# Editing a minibinder against a DUF1828 domain-containing protein

A helical phenylalanine near the target's C-terminus stands out in this site, with both helices of the starting binder closing around it. The target is a DUF1828 domain-containing protein from Lactobacillus crispatus, and the binder has 76 residues. All structures and outcomes here are computed from modelled interfaces, and none is measured.

Target sequence: MDVYSNSDSLLINRIFDSDDRTTYEMKFLDLNKEEIRVSYVKKEKRYTDEGYTLYLLSEKRKECRLDTLSPELYGALDKIAKKYGVTLINNELMIDKDSSENNIKHYEMANLLNCILAINSLIRFTDIFAHN

Starting binder: SLTIELKQDKETGEKTVTVNGTTKDLEPLVYIQFVNFLEALKEAIKIFPKEPVDKRAIEVIKELLEQNKEYKEANQ

Computed backbone of the complex, before any changes:
Amino acid sequence: MDVYSNSDSLLINRIFDSDDRTTYEMKFLDLNKEEIRVSYVKKEKRYTDEGYTLYLLSEKRKECRLDTLSPELYGALDKIAKKYGVTLINNELMIDKDSSENNIKHYEMANLLNCILAINSLIRFTDIFAHN
Amino acid sequence: SLTIELKQDKETGEKTVTVNGTTKDLEPLVYIQFVNFLEALKEAIKIFPKEPVDKRAIEVIKELLEQNKEYKEANQ
């Protein structure tokens, strides 16, 4: 696994490259104060959060005894994802490379990152962060 | 400074959120978080009708402004 400095240093701290995927550690923190990661799966030509965003949401709701994902919340997550061109399937957020007409380098990765940031922000409106 | 106003239409019950102020002093990484926070806020007012969404939003904005101050000091 190789670590590179990225040519777009505004958003990315580190790059971990392996045979099957490239993982980008971003300059943004998740709900656990750890750097958000986005993986590019080379065979699928797809960016993914590997399901970690919804895993964190589910874990945080359990800690506050919010143990059921309501249809309204799921609908909001799906609506947000669609705004960024991101697909939510089996608790995984993903976007295919070249899924847009835009040819800007890393455009789809940035859309996935923005989607992750929006979803992380959504759970800040619950009681689970009122006790921080 | 940034301010948030939550309004509810008395006839329809529809809630709207207005954010006022300027983003000109926001560092790029903070600005990115702010715009995505606004997208989340639009959905939050619909799905958390009994939560104090405006108070939670103020808390988030305060955190972003503190983060902005830290970035400005680091970039000096």
């Amino acid at each position: 696994m190789d670590v590179y400095s990225n040519s777009d240093s505004l958003l990315i701290n580190r790059i971990f490259d392996s045979d099957d995927r490239t993982t980008y550690e971003m300059k943004f923190l998740d709900l656990n104060k750890e750097e958000i990661r986005v993986s590019y799966v080379k065979k699928e030509k797809r960016y993914t959060d590997e399901g970690y965003t919804l895993y964190l949401l589910s874990e945080k709701r359990k800690e506050c005894r919010l143990d059921t994902l309501s249809p309204e919340l799921y609908g909001a997550l799906d609506k947000i994802a669609k705004k960024y061109g991101v697909t939510l399937i089996n608790n995984e957020l993903m976007i295919d490379k070249d899924s847009s007409e835009n040819n800007i380098k890393h455009y789809e990765m940035a859309n996935l990152l923005n989607c992750i940031l929006a979803i992380n922000s959504l759970i800040r409106f619950t009681d689970i962060f009122a006790h921080n | 400074s940034l301010t948030i106003e939550l309004k509810q239409d008395k006839e329809t019950g529809e809630k709207t959120v207005t954010v006022n102020g300027t983003t000109k002093d926001l560092e790029p990484l903070v600005y990115i978080q702010f715009v995505n926070f606004l997208e989340a806020l639009k959905e939050a007012i619909k799905i958390f009708p009994k939560e104090p969404v405006d108070k939670r939003a103020i808390e988030v904005i305060k955190e972003l402004l503190e983060q902005n101050k830290e970035y400005k000091e680091a970039n000096q």

That phenylalanine is target F125. The binder's first helix runs from target F28, across L117, A118, S121 and L122, to the region of A76 and I80. After a loop, its second helix passes target R124 and D127. Each candidate is built from the best design so far, the incumbent, and compared with it. Edited residues always belong to the binder, and the residues they touch belong to the target.

## F37Y + A40N + E43D + I47T

All four sites lie in the first helix. F37 touches S121 and F125, A40 sits against A118, S121 and L122, E43 meets K79 and I80, and I47 reaches E72, L73, A76 and L122. The modelled interface deteriorates sharply, leaving no reliable placement for the binder. Adding polar groups along a largely nonpolar face is a plausible cause, though no single edit can be blamed.

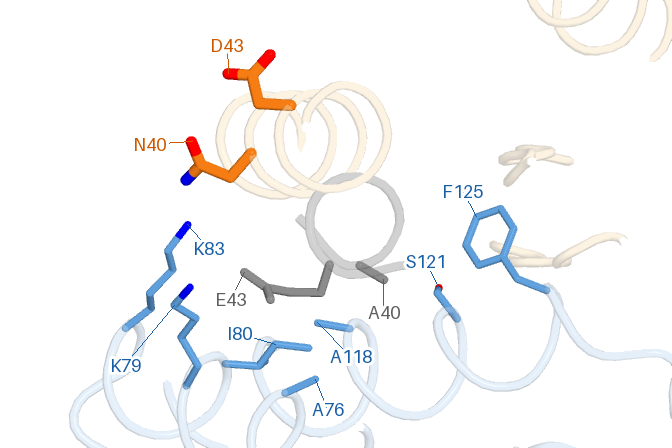
A40N and E43D are laid onto the incumbent's pose near target A118, S121 and K79, with old side chains gray, new ones orange and target residues blue. Dashes in these pictures mark polar contacts in a single prediction; a bond that most other predictions lack is treated as absent in the text.

## F37I + A40N + R56P + A57G

F37 and A40 cover the patch around S121. In the second helix, R56 lies on F125 and forms a salt bridge with D127, while A57 grazes F125. Again the modelled interface deteriorates severely, and the docking becomes uncertain. Proline beside glycine probably destabilizes the helix, but A40N, shared with the previous candidate, is also suspect.

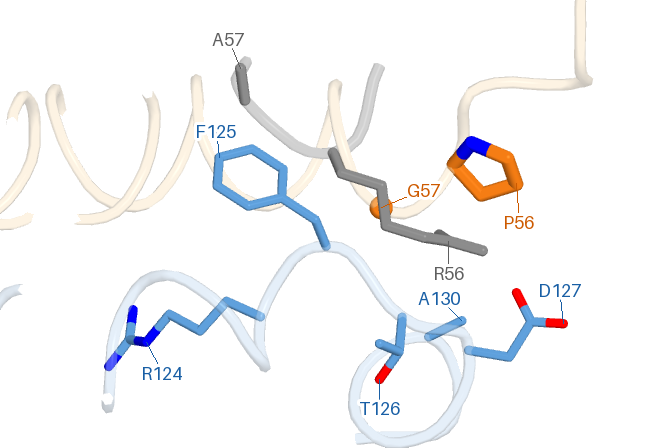
R56P and A57G are laid onto the incumbent's pose beside target R124, F125 and D127.

## V60W

V60, in the second helix, rests against R124. With tryptophan here, the modelled interface deteriorates. The new ring still touches R124 but finds no other partner, and binder I47 loses target L73. The extra bulk may shift the way the binder sits.

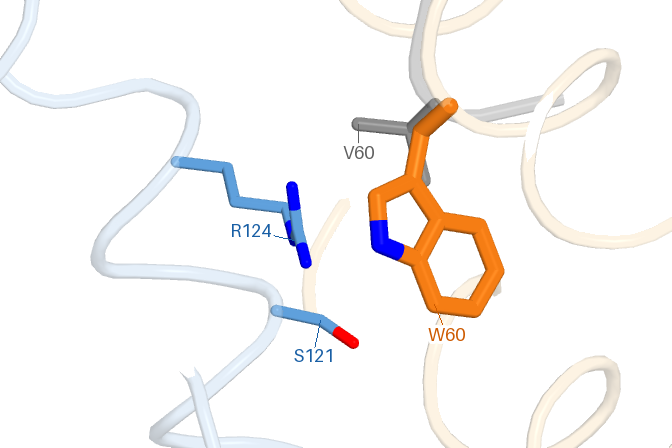
V60W is shown with target S121 and R124.

## Q33L + F48K

Q33 touches F28 from the first helix, and F48 contacts L122, F125 and T126 from the loop. The result is a large deterioration of the modelled interface, with no dependable pose. A charged lysine seems a poor fit for the nonpolar surroundings of F48, although Q33L may contribute.

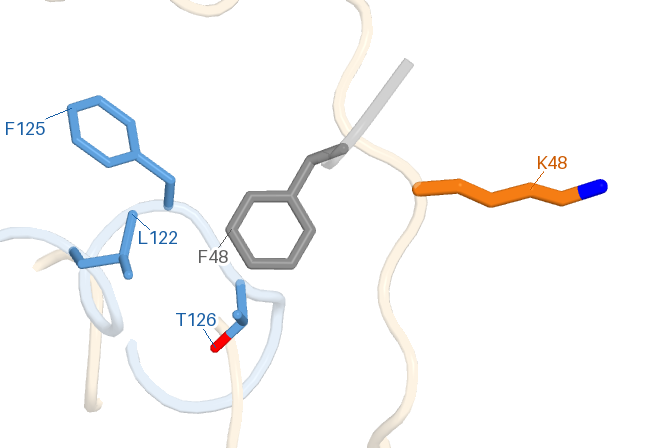
F48K is laid onto the incumbent's pose beside target L122, F125 and T126.

## E51Y + R56H

In the second helix, E51 sits near the like charge of D127, while R56 pairs with that aspartate and leans on F125. The modelled interface deteriorates heavily, and the binder has no well-defined position. Histidine is shorter than arginine and mostly neutral, so it may fail to reach D127, but the effect of E51Y cannot be separated out.

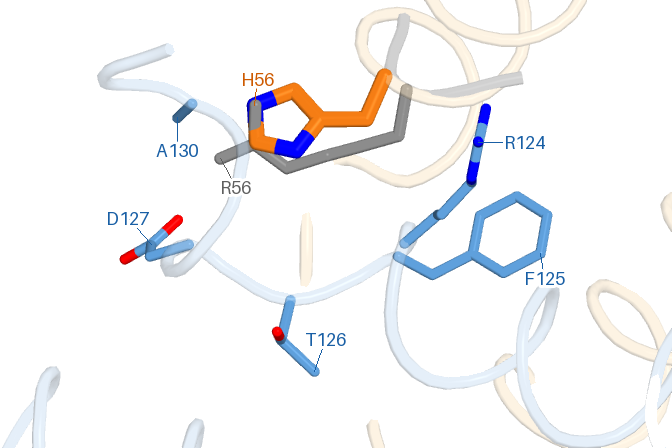
R56H is laid onto the incumbent's pose near target R124, F125 and D127.

## N36A

N36, in the first helix, hydrogen-bonds to Y84 and N114 and lies against L117 and A118. The modelled interface improves, making this candidate the incumbent.

A36 gives up the hydrogen bonds but keeps L117 and A118. Elsewhere, binder E39, E43 and F48 gain packing with target K83, A76 and F129, respectively, while binder Q33, F37 and A40 lose some. Alanine favors helices and has no polar side chain to bury, which may be worth more here than the bonds it sacrifices.

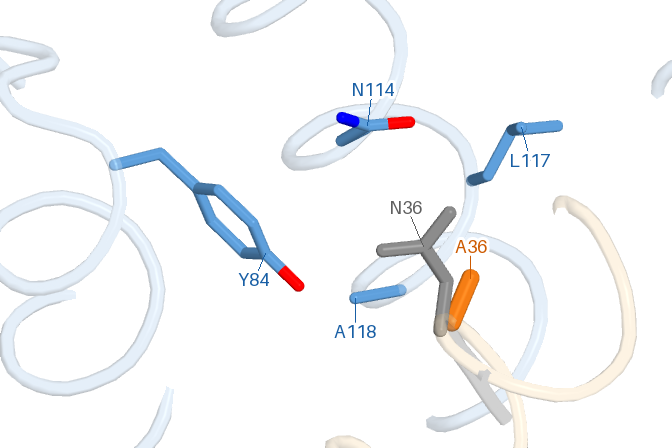
N36A is shown with target Y84, N114, L117 and A118.

## F48Y + P52A

F48 now touches F125, T126 and F129, and P52, early in the second helix, only brushes I128. Together these edits improve the modelled interface, and both are carried forward.

Y48 contacts F125, I128 and F129, and A52 settles against I128, although binder E51 loses I128 and binder V53 loses F125. Tyrosine preserves the aromatic ring, while removing proline may let the helix approach differently. Either could account for the gain.

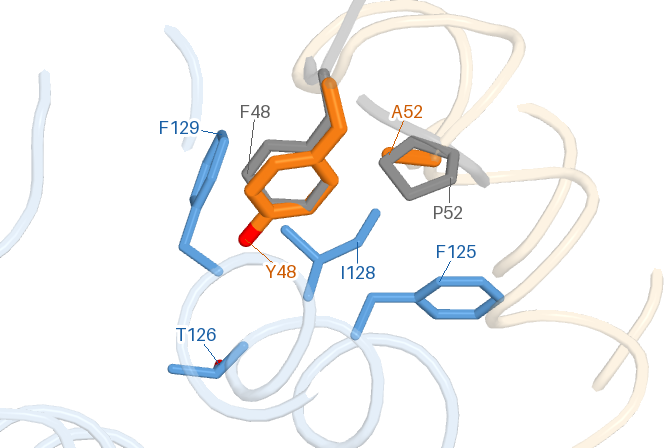
F48Y and P52A are shown with target F125, T126, I128 and F129.

## L29E + E63R

Binder L29, in the first helix, touches L10, K27 and F28. E63, in the second, forms a salt bridge with R124. The modelled interface deteriorates substantially.

E29 retains only L10, and R63 has no stable partner. Binder L41 and A57 also lose F125, and binder V60 loses R124, despite a few gains elsewhere. Placing a positive charge opposite R124 and an acid on a nonpolar patch could each be costly.

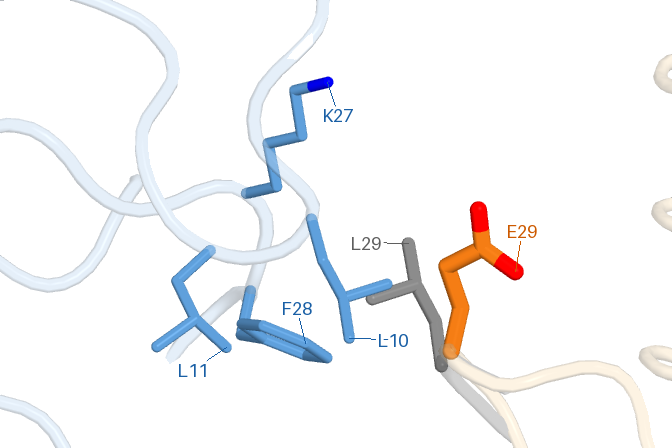
L29E is shown with target L10, L11, K27 and F28.

## A52S

A52 lies against I128. Swapping it for serine leaves the modelled interface essentially unchanged, and the incumbent stays. S52 keeps the contact, suggesting that a small side chain serves here with or without a hydroxyl.

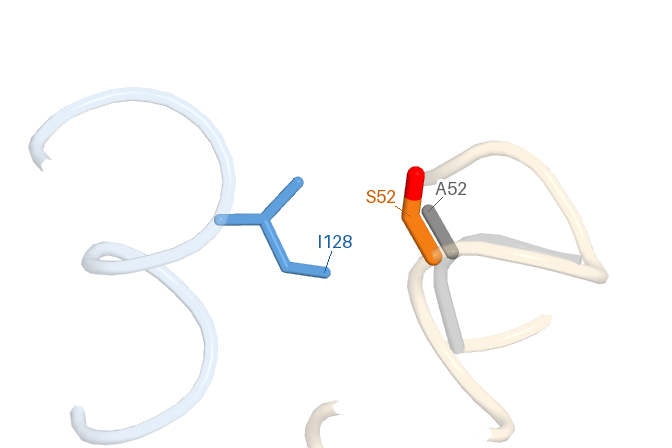
A52S is shown with target I128.

## E43N

E43 extends along A76, K79 and I80. The modelled interface holds steady, so the edit is not kept. N43 retains A76 and I80 but loses K79, and binder E39 picks up target A118. The negative charge at 43 appears dispensable.

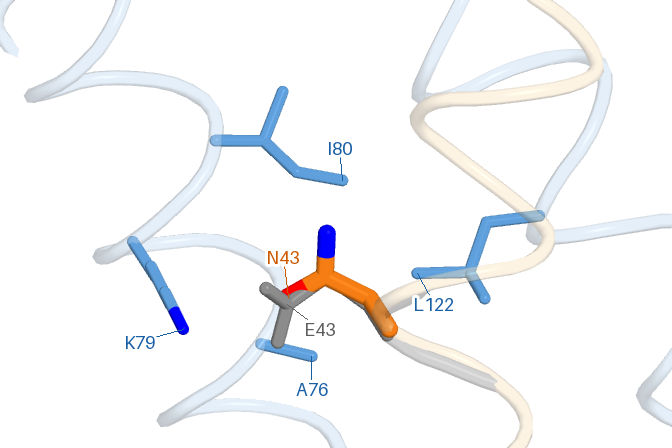
E43N is shown with target A76, K79, I80 and L122.

## K24Y + Q33E + I45Y + V60I

K24, on a strand, and I45, in the first helix, have no persistent target contact. Q33 skims F28, L117 and S121, and V60 now touches both R124 and F125. The modelled interface improves, and all four edits enter the incumbent.

E33 lies against F28, I60 keeps both of valine's partners, and neither tyrosine engages the target steadily. Binder Y48, P49 and V53 gain target T126, F129 and F125, respectively. Binder L64 loses target R124, and binder Q67 loses target L29 and D30. The binder may be seating more closely around its loop, but which edit is responsible is unresolved.

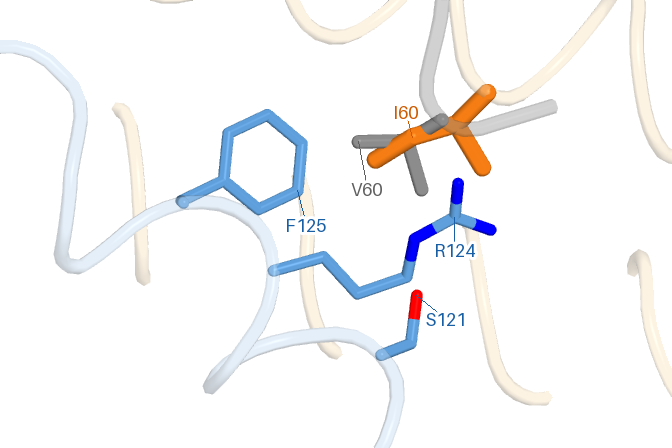
V60I is shown with target S121, R124 and F125.

## F37V + E39M

F37 touches F125, and E39, also in the first helix, forms a salt bridge with K83. The modelled interface comes out about level, and neither edit is retained. V37 leaves F125 and barely reaches S121, whereas M39 spreads over I80, K83, Y84 and A118. Methionine's packing may offset the lost ring and salt bridge, or both edits may matter little.

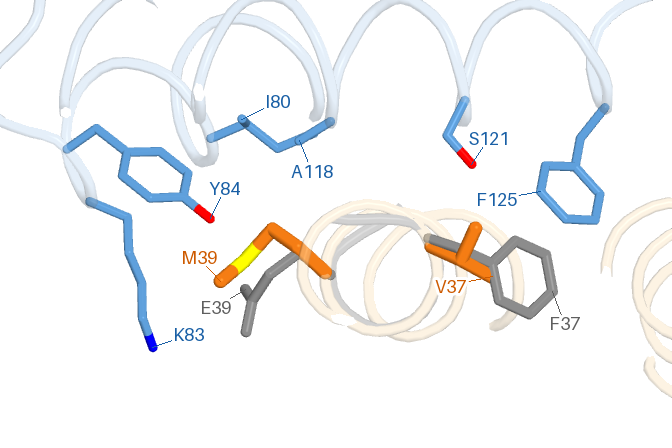
E39M and F37V are shown with target I80, K83, Y84, A118, S121 and F125.

## E33M + A36F + A40N + E43M

Along the first helix, E33 touches F28, A36 touches L117 and A118, A40 touches S121 and L122, and E43 touches A76, K79 and I80. The modelled interface deteriorates drastically, and no trustworthy pose remains. Enlarging both alanines probably crowds a close approach between helices. A40N has accompanied a collapse each time it has appeared, though always alongside other edits.

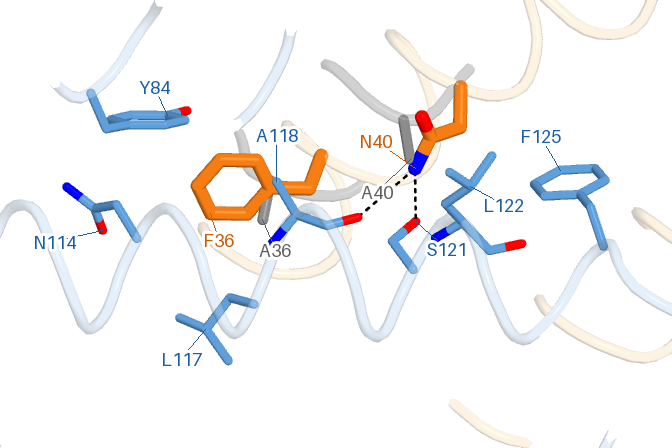
A36F and A40N are laid onto the incumbent's pose near target L117, A118, S121 and L122.

## R56Y

R56 lies on F125, pairs with D127 and hydrogen-bonds to the backbone of R124. Tyrosine makes no appreciable difference to the modelled interface, and the incumbent stands.

Y56 contacts R124, F125 and D127 and hydrogen-bonds to D127, while binder Y48 loses T126 and binder P49 loses F129. A long side chain that donates a hydrogen bond can apparently replace the salt bridge.

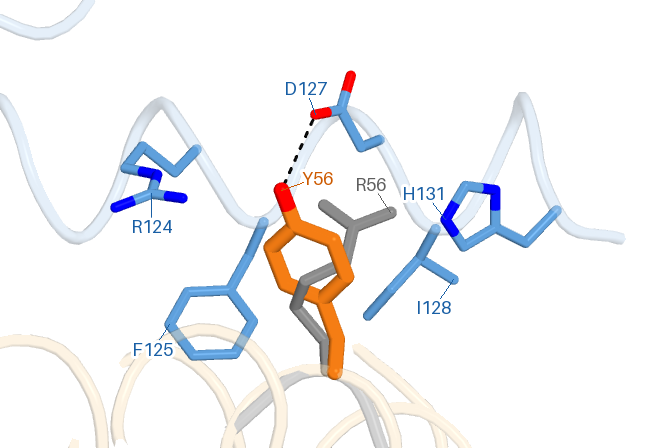
R56Y is shown with target R124, F125, D127, I128 and H131.

## A57I

A57 sits against F125. With this edit, the modelled interface deteriorates. I57 still touches F125, but binder Y48 loses I128 and binder R56 moves near the like charge of target R124. Isoleucine may be large enough to displace its neighbors.

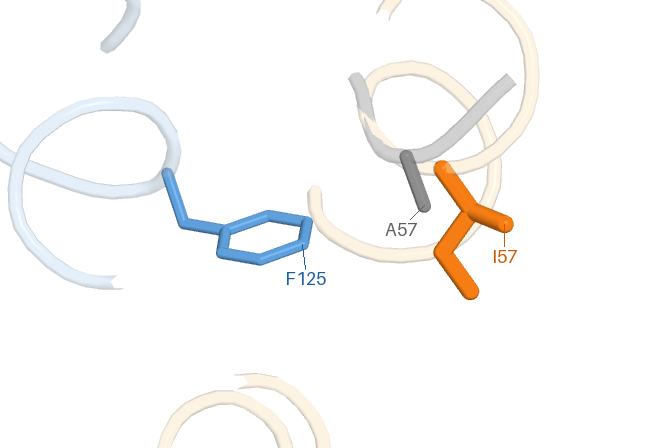
A57I is shown with target F125.

## E33Q + A57V

E33 rests on F28 and A57 on F125. The modelled interface is much the same, and the edits are dropped. Both new residues keep those partners, while binder A40 gains A118 and binder L41 loses F125. Position 57 seems to have room for valine, and 33 does not seem to need a charge.

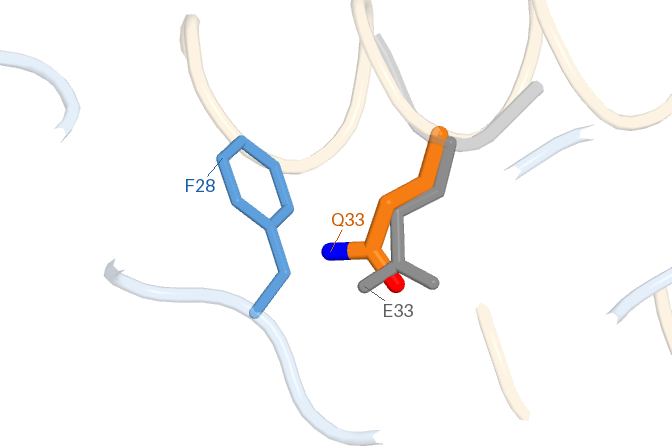
E33Q is shown with target F28.

## L29R + A36G + Y48G + I60V

Binder L29 touches K27 and F28, and A36 touches L117 and A118. Y48 spans F125, T126, I128 and F129, and I60 meets R124 and F125. The modelled interface neither improves nor deteriorates appreciably, so the incumbent remains.

R29 keeps F28 and hydrogen-bonds to the backbone of K27. Both glycines make only faint contact, and V60 retains just R124. Binder A44 and I47 reach F129 as binder P49 leaves it. These gains may compensate, but the contacts do not fully explain why losing the tyrosine ring is tolerated.

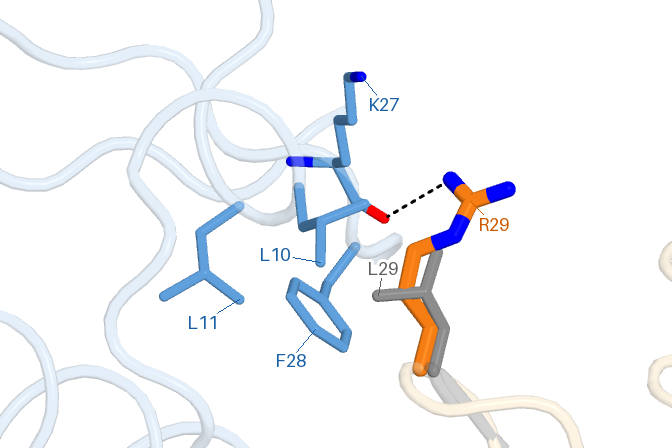
L29R is shown with target L10, L11, K27 and F28.

## E33D + E63D

E33 touches F28, and E63 pairs with R124. Shortening both acids has little effect on the modelled interface, and neither edit is adopted. D33 keeps F28 and D63 keeps the salt bridge, although binder Y48 and P49 lose F129 and binder A52 loses I128. At 63, charge appears to matter more than length.

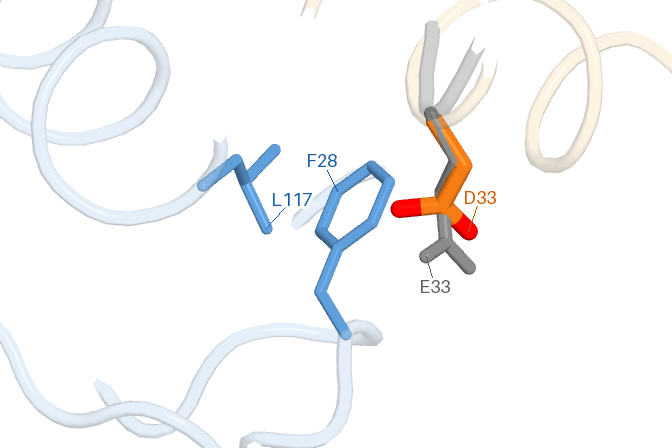
E33D is shown with target F28 and L117.

## A36W + E43W + R56K + I60W

A36 faces L117 and A118, and E43 faces A76, K79 and I80. R56 engages R124, F125 and D127, while I60 rests on R124 and F125. The modelled interface deteriorates greatly, with no credible docking position. The tryptophans probably add too much bulk, consistent with the earlier V60W, though R56K may also play a part.

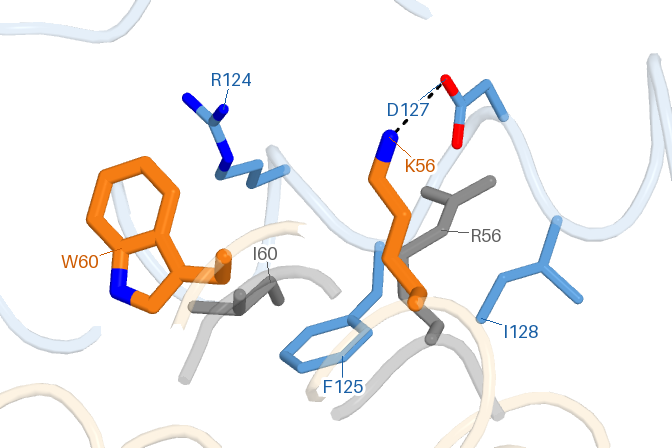
R56K and I60W are laid onto the incumbent's pose near target R124, F125, D127 and I128.

## The resulting design

The best design carries K24Y + Q33E + N36A + I45Y + F48Y + P52A + V60I. Its modelled interface is greatly improved over the start and is predicted with confidence.

Final binder: SLTIELKQDKETGEKTVTVNGTTYDLEPLVYIEFVAFLEALKEAYKIYPKEAVDKRAIEIIKELLEQNKEYKEANQ

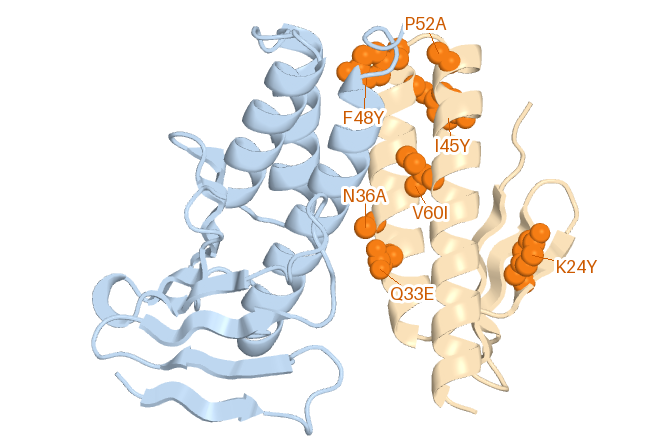
The final complex shows the target in pale blue and the binder in pale orange, with side chains that differ from the start as orange spheres.

## What this target wants from a binder

The predictions favor a close-fitting, mostly nonpolar surround for target F125, supplied by binder F37, L41, A44, Y48, V53, A57 and I60, with R56 alongside. Alanine or valine fits at 57, and valine or isoleucine at 60. Tyrosine at 48 and a small residue at 52 suit the target's I128 and F129 region, although the aromatic rings at 37 and 48 can each be lost in some combinations.

Against the target's L117 to L122 stretch, the models prefer small side chains. Alanine at 36 is the only gain traced to a single edit, and every candidate that replaces alanine at 40 fares badly.

Toward the edges, the favored pattern is an acid at 63 for target R124, arginine or tyrosine at 56 for target D127, and leucine or arginine at 29 for target F28. Binder positions 33, 39 and 43 tolerate some uncharged replacements.

The clearest edits to avoid are tryptophan at 60 and isoleucine at 57, each predicted to be unfavorable alone. Large aromatics at 36, asparagine at 40, lysine at 48, proline or histidine at 56, glutamate at 29 and arginine at 63 also look risky, though that evidence comes only from combined edits.